Mutational analysis of a minibinder against an Arcobacteraceae beta-lactamase

The target was a beta-lactamase from Arcobacteraceae.

Target sequence: MKKIVLLLLFFITISFSKGVDDGVYALNDKDYKSAFQIFSKYAKYKNSFAEYNLGLMYYEGLWVKKDLKKAIFYFTNSANRGNLEAQNILAFIYYEGNKSLQNYKKALYWYEKASAQEDSIAQYYLAKFYLLGLGVKVNIKKAKDMFEKSCDNGYEKACIERDKLD

Starting minibinder sequence: MELSEEEEDEILKQEILAILRKLLAFLHEQLRKVRIEKVEEYGEGKGYPYSPRELQIEQMQIVVKALIKVLEAL

The two are predicted to dock like this:
């Protein structure tokens, strides 16, 4: 038991990332320069929160010029590490993006990843993709099942859509 | 018949794992609620910065997942 307690304490200390918290506080204080420097630093260490927030800064043009290619790059790195916010914003970019960016198969891929993490909004969009045949063959039964999952996870919009398919 | 030290350690390990899994489920539910609130406030497809609360929840999930992995390997 002493070894288990020591390992738990060791992982608690290693997993805490105080430096990234400073980036979030800087961003909330509109200190965009400090936020960018901090997120750039921790993105080098593959911190998924830093990668998402750096992607967001390029996406919105905070401190830096808007650069959608850089935003997608950092969002993709973050999403590949399991960051749910990055997965959802990538899915939306590929779903609702301009014609050069729109790609329903890529949107479906990222909505599937977020849905596997039980994100109710991603489950809702995944259901819509099966309902409308976006990047996938129409499947009404699967759409209804996914609307039900989304509804059960608290997204009321999905409950309404599920009931329309009854 | 008394339990061996190894049997007692295994029971304790499983009790800790149960607590950690319940905590992980709770953190997951809190984050789901926060995401719904944000989408209703900011709209779909709009980027938004993490609040300190969300950052804390996600950092706790990372720690809890790591602890579960370590304990399962022991």
């Amino acid at each position: 038991m002493k070894k288990i307690v020591l390992l738990l304490l060791f992982f608690i200390t290693i997993s805490f990332s105080k430096g990234v918290d400073d980036g979030v506080y800087a961003l909330n204080d509109k200190d965009y320069k400090s936020a960018f420097q901090i997120f750039s630093k921790y993105a080098k260490y593959k911190n998924s929160f830093a990668e998402y927030n750096l992607g967001l800064m390029y996406y919105e043009g905070l401190w830096v010029k808007k650069d959608l290619k850089k935003a997608i790059f950092y969002f993709t790195n973050s999403a590949n590490r399991g960051n749910l916010e990055a997965q959802n914003i990538l899915a939306f970019i590929y779903y609702e993006g301009n014609k050069s960016l729109q790609n329903y198969k890529k949107a479906l891929y990222w909505y599937e990843k977020a849905s596997a993490q039980e994100d109710s909004i991603a489950q809702y969009y995944l259901a819509k993709f099966y309902l409308l045949g976006l990047g996938v063959k129409v499947n009404i039964k699967k759409a209804k099942d996914m609307f039900e999952k989304s509804c059960d996870n608290g997204y009321e919009k999905a409950c309404i859509e599920r009931d329309k398919l009854d | 018949m008394e339990l061996s030290e190894e049997e007692e350690d295994e029971i304790l390990k499983q009790e800790i794992l149960a607590i950690l899994r319940k905590l992980l489920a709770f953190l997951h539910e809190q984050l789901r609620k926060v995401r719904i609130e944000k989408v209703e406030e900011y709209g779909e497809g709009k980027g938004y910065p993490y609040s300190p609360r969300e950052l804390q929840i996600e950092q706790m999930q990372i720690v809890v997942k790591a602890l579960i992995k370590v304990l399962e390997a022991l």

All structures and binding effects described here were model predictions, and experiments might show something different.

The first variant changed D to A at position 9 and I to M at position 16, both in the binder's first helix. Predicted affinity was about the same as for the starting design. Neither sequence could be placed reliably on the target, so no contacts were available to interpret the loss of the acid or the exchange of hydrophobic side chains. The mutations were not kept.

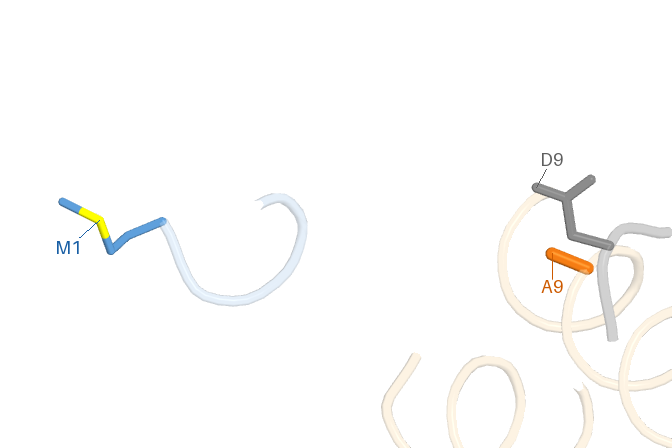
D to A at binder position 9 is shown with target M1, with the old side chain in gray, the new one in orange and the target residue in blue. Each close-up shows one of several predicted models, with close polar atoms joined by dashes; the text counts only contacts that most of the models share.

Changing L to M at position 67, in the second helix, also left predicted affinity essentially unchanged. The binding mode was uncertain with either side chain, and the starting sequence remained the best design so far.

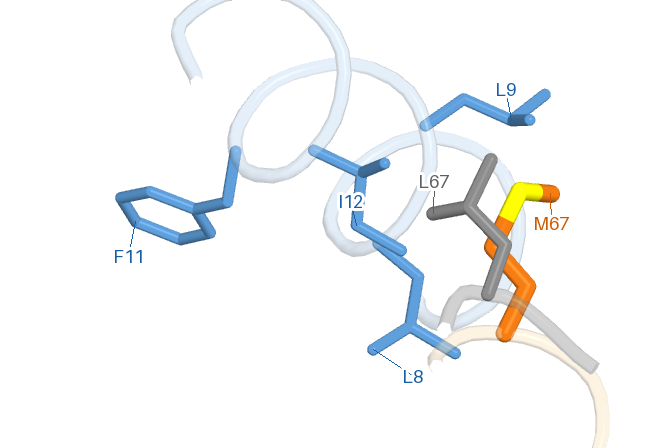
L to M at binder position 67 is shown with target L8, L9, F11 and I12.

With R to Q at position 32, in the first helix, predicted affinity increased. The binder now took up a well-defined position, in which Q32 lay against target D119 and formed hydrogen bonds to target S120, including its backbone. Glutamine is shorter than arginine, and its neutral amide can both donate and accept hydrogen bonds, which may have suited this polar site. This variant became the best design so far.

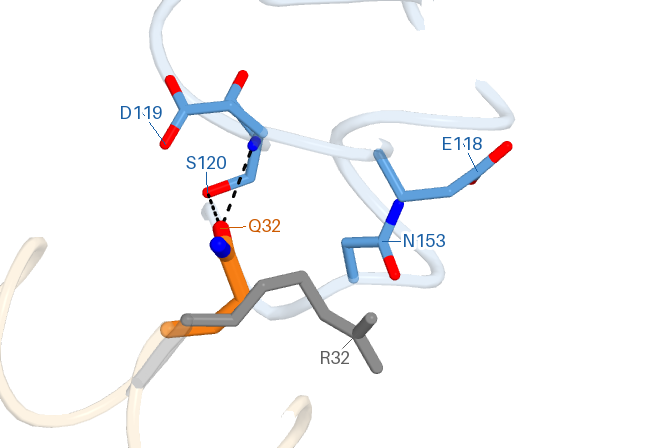
R to Q at binder position 32 is shown with target E118, D119, S120 and N153.

On the Q32 background, L to M at position 67 was tried again and made no appreciable difference to predicted affinity. The leucine had made no consistent contact, whereas the methionine reached target L8 and F11. Elsewhere, binder E44 stopped packing against target K157. The added hydrophobic contact brought no evident net benefit, and the mutation was set aside.

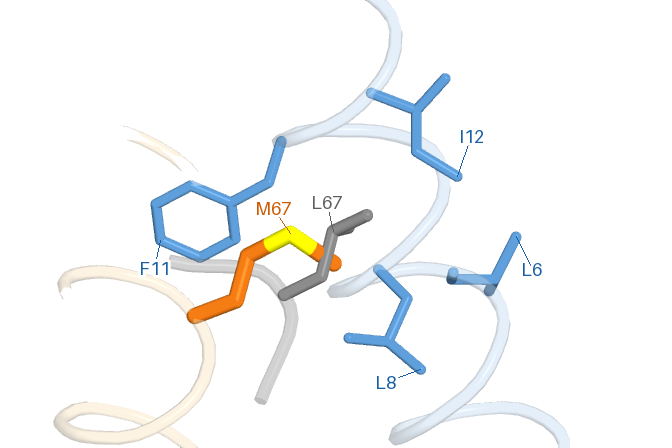
L to M at binder position 67 is shown with target L6, L8, F11 and I12.

The mutation of V to I at position 70, about a turn further along the second helix, gave a predicted affinity similar to that of the best design so far. Valine had not engaged the target steadily, while the slightly larger isoleucine met target L8. Packing between binder E44 and target K157 was again lost, and valine was retained.

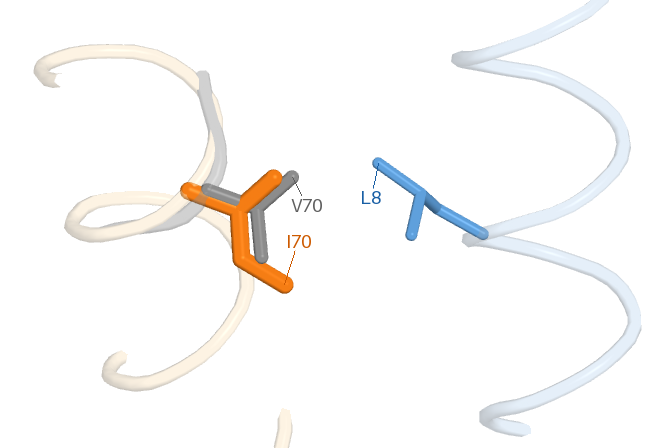
V to I at binder position 70 is shown with target L8, with the earlier binder superimposed on the new pose.

The next variant combined Q to Y at position 32 with S to M at position 51, in the loop between the helices. Predicted affinity was far lower, and the binder no longer had a reliable placement. Binder S51 had only grazed target V24 and N28, whereas Q32 had hydrogen-bonded to target S120. Replacing that amide with a bulky ring was a plausible cause, but its effect could not be separated from that of the methionine. Both mutations were discarded.

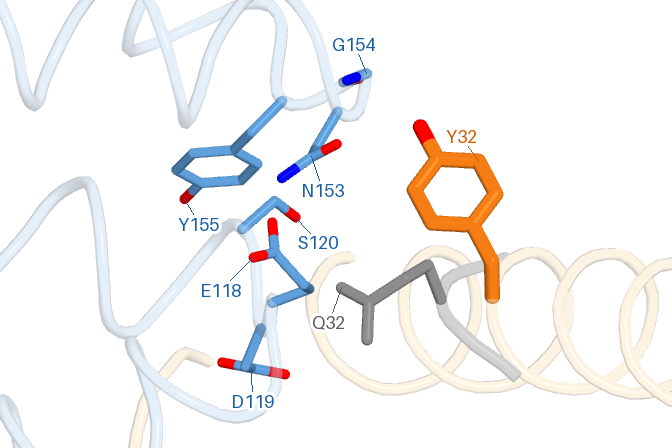
Q to Y at binder position 32 is shown with target E118, D119, S120, N153, G154 and Y155.

When Y to F at loop position 48 was paired with E to K at position 54 in the second helix, predicted affinity stayed about level. Binder F48 preserved the backbone hydrogen bond to target Y52 but lost the tyrosine's packing against target E85. Binder E54 had placed a like charge near that same glutamate, and K54 instead lay against it and formed a salt bridge. Binder E44 also shifted its packing from target K157 to F92. Gains and losses may have cancelled, or both may have been small, and neither mutation was carried forward.

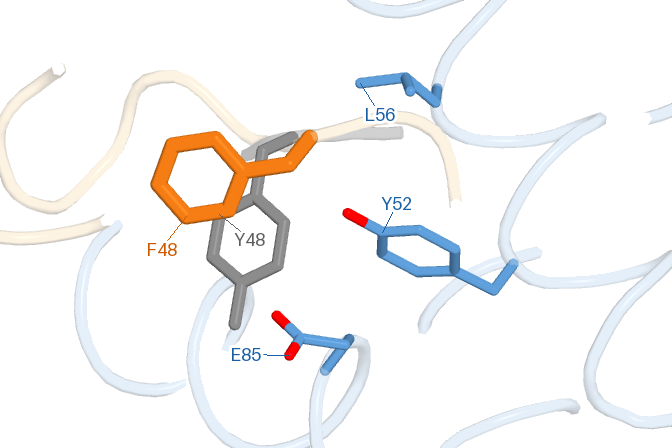
Y to F at binder position 48 is shown with target Y52, L56 and E85.

Shortening the C-terminal side chain, from L to A at position 74, had little effect on predicted affinity. Neither residue made a persistent contact with the target, which was consistent with the result. Binder E44 lost its packing against target K157 here too, and the leucine stayed.

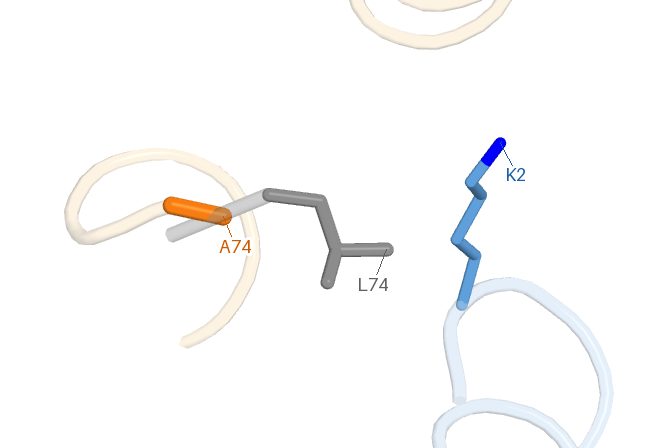
L to A at binder position 74 is shown with target K2.

After the mutation of Y to E at loop position 50, predicted affinity decreased sharply. The tyrosine had nestled among target V24, F49, Y52 and E85, with a hydrogen bond to target N83 and a backbone hydrogen bond to target N28. No dependable binding mode was found with glutamate. It probably could not replace the broad aromatic surface, and it would also have brought negative charge close to target E85. The tyrosine was kept.

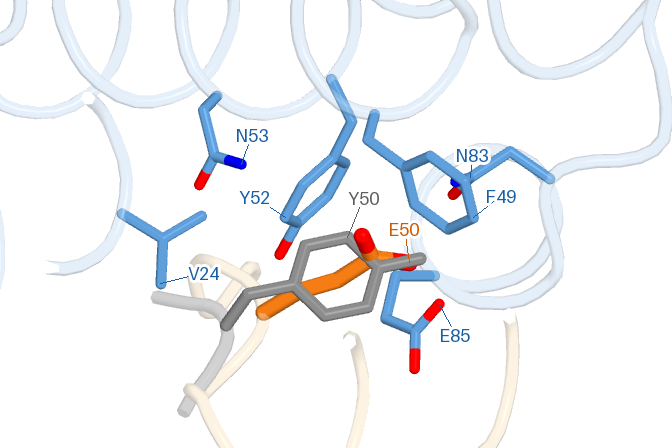
Y to E at binder position 50 is shown with target V24, F49, Y52, N53, N83 and E85, with the variant superimposed on the earlier design's pose.

A variant carrying H to Y at position 28, in the first helix, and E to A at loop position 44 had lower predicted affinity. Binder H28 had rested against target E118 and hydrogen-bonded to its backbone. Binder E44 had formed hydrogen bonds to target Y125 and Y155, along with packing and a salt bridge to target K157. Alanine could not supply those polar interactions, and tyrosine may have fitted poorly in place of histidine. The variant's placement was uncertain, however, and the loss could not be assigned to either mutation alone. Neither was adopted.

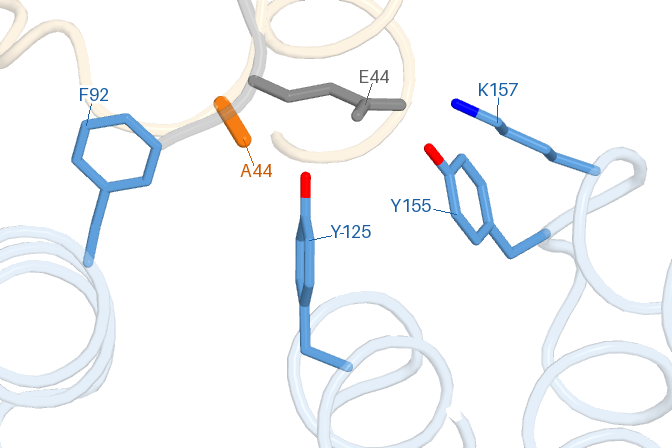
E to A at binder position 44 is shown with target F92, Y125, Y155 and K157.

Changing R to V at position 35, in the first helix, caused a large decrease in predicted affinity. The arginine had formed salt bridges with target E85 and D119, and without it the binder could not be positioned with confidence. Valine has neither the reach nor the charge to link these acids, which probably explained the loss, although its weaker preference for helices may have contributed. Arginine remained in place.

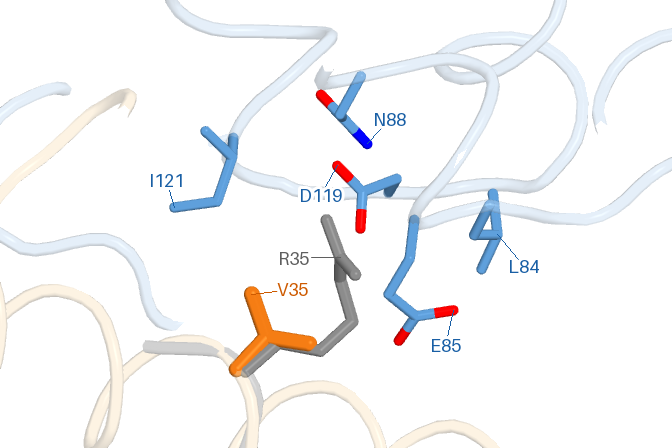
R to V at binder position 35 is shown with target L84, E85, N88, D119 and I121, with the variant superimposed on the earlier design's pose.

The following variant joined G to P at loop position 47 with L to M at position 67, and its predicted affinity was higher. Glycine had only brushed target Y52, L56 and I89, whereas the proline ring sat against target L56, Y59, F75 and I89. Binder M67 gained a contact with target F11, while binder E44 ceased to pack against target K157. Because the methionine alone had made no difference on the same background, the proline was the likelier source of the gain, perhaps by filling a hydrophobic patch and stiffening the loop. Both mutations entered the best design so far.

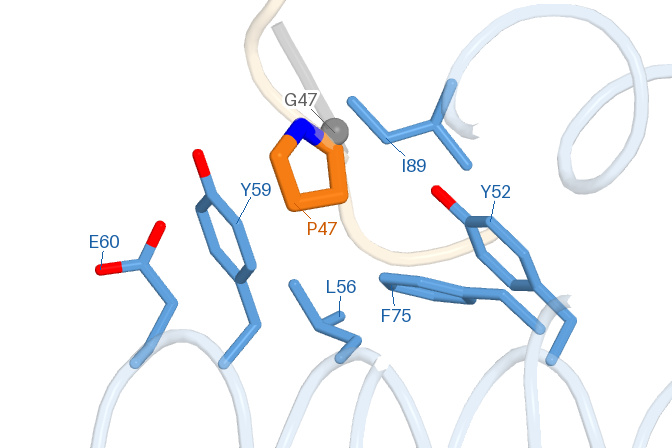
G to P at binder position 47 is shown with target Y52, L56, Y59, E60, F75 and I89.

With L to E at position 12, in the first helix, predicted affinity was comparable to that of the new best design so far. The leucine had touched target M1, and the glutamate found no stable partner. This contact with the very end of the target chain therefore appeared dispensable. The mutation was not retained.

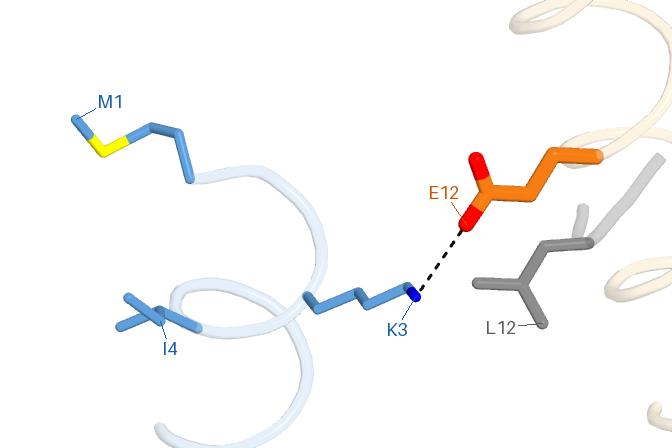
L to E at binder position 12 is shown with target M1, K3 and I4.

The mutation of A to M at position 66, in the second helix, left predicted affinity much as it was. Both side chains contacted target F11, and the longer one reached no additional residue, so the extra bulk seemed to offer little. Alanine was kept.

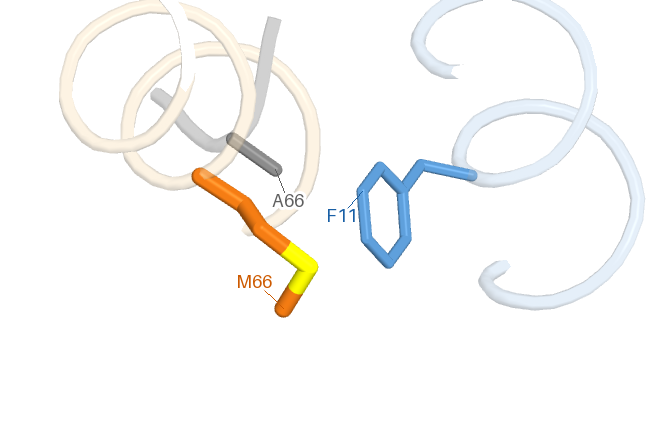
A to M at binder position 66 is shown with target F11.

For E to M at position 58, also in the second helix, predicted affinity was lower. Methionine preserved the contact with target F49 and removed a like charge near target E85, so the local chemistry did not explain the decrease. Elsewhere, binder Q32 gained a hydrogen bond to target D119, but binder P49 lost its packing against target L56, as did binder Y50 and P52 against target V24. The loop may thus have been seated less well, and the mutation was dropped.

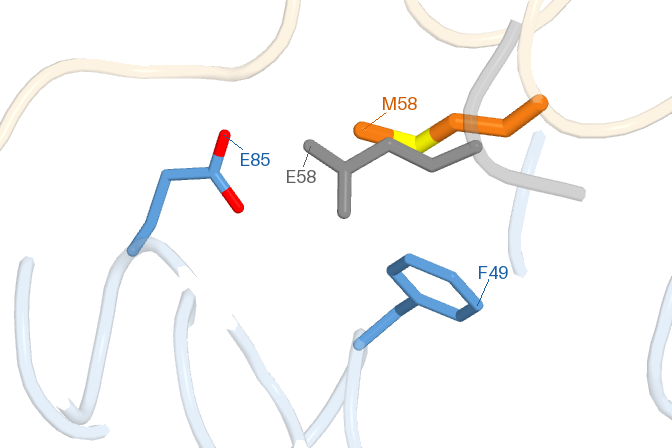
E to M at binder position 58 is shown with target F49 and E85.

A different mutation at the same site, E to Q at position 58, produced no clear change in predicted affinity. Glutamine still lay against target F49 and replaced the like-charge pairing with a hydrogen bond to target E85. Together with the methionine result, this suggested that polarity mattered more here than removal of the charge. The best design so far kept its glutamate.

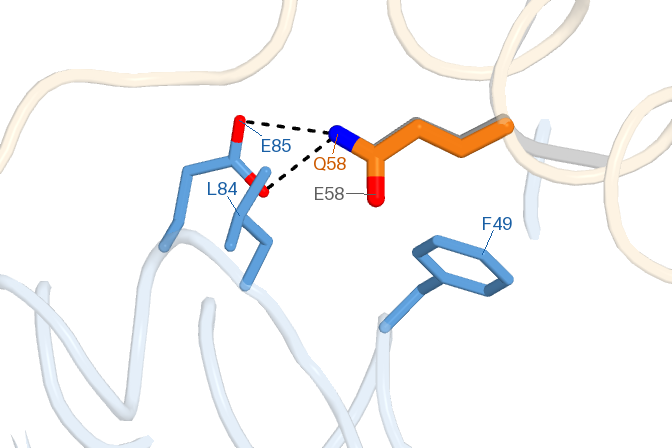
E to Q at binder position 58 is shown with target F49, L84 and E85.

When the exchange was instead E to Q at position 54, a helical turn earlier, predicted affinity increased. Binder E54 had sat close to the negative charge of target E85, and Q54 hydrogen-bonded to it. Binder Y48 also gained a hydrogen bond to target E85, while binder Y50 lost one. Relief of repulsion probably helped, but lysine had also removed the acid without a net gain. The neutral amide may have fitted better, or the accompanying F48, which lacked the tyrosine hydroxyl, may have masked a benefit of lysine. The glutamine was carried forward.

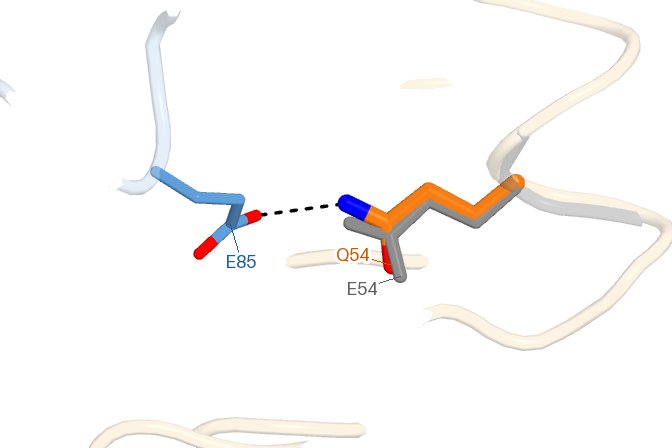
E to Q at binder position 54 is shown with target E85.

This last variant was the best design overall, with a far higher predicted affinity than the start. It carried R to Q at position 32, G to P at position 47, E to Q at position 54 and L to M at position 67, and its interface was modelled with confidence.

Final minibinder sequence: MELSEEEEDEILKQEILAILRKLLAFLHEQLQKVRIEKVEEYGEGKPYPYSPRQLQIEQMQIVVKAMIKVLEAL

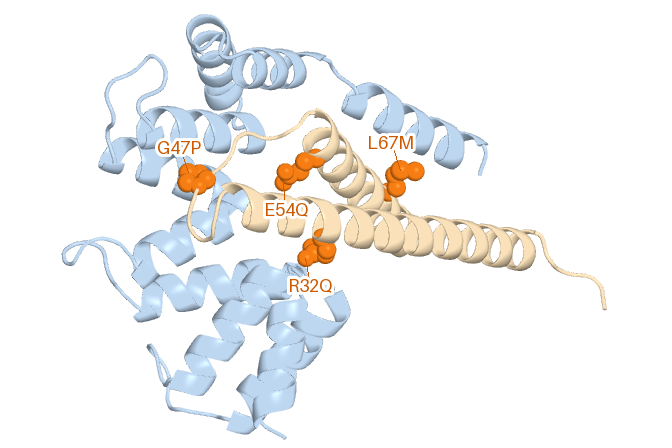
The whole final complex is shown with the target in pale blue, the binder in pale orange and the side chains that differ from the start as orange spheres.

Taken together, the predictions favored a binder that complemented the target's acidic, polar surface around E85, D119 and S120. This meant a long, positive arginine at position 35 and neutral, hydrogen-bonding glutamines at positions 32 and 54. In the binder's loop, they favored an aromatic tyrosine at position 50, against target V24, F49 and Y52, and a compact proline at position 47, against target L56, Y59, F75 and I89. They also supported keeping a polar side chain at binder position 58 and preserving the hydrogen bonds of binder H28 and E44, although those two were only tested together.

The changes to avoid, by these predictions, were an acid at position 50, a short nonpolar residue at position 35, methionine at position 58 and the pairing of tyrosine at position 32 with methionine at position 51. Binder V63, M67, V70, L71 and L74 lay along the target's hydrophobic N-terminal helix in the final model, but single mutations among nonpolar residues in this stretch left predicted affinity about the same. It responded mainly to the polar contacts of the helices and to the fit of the loop between them.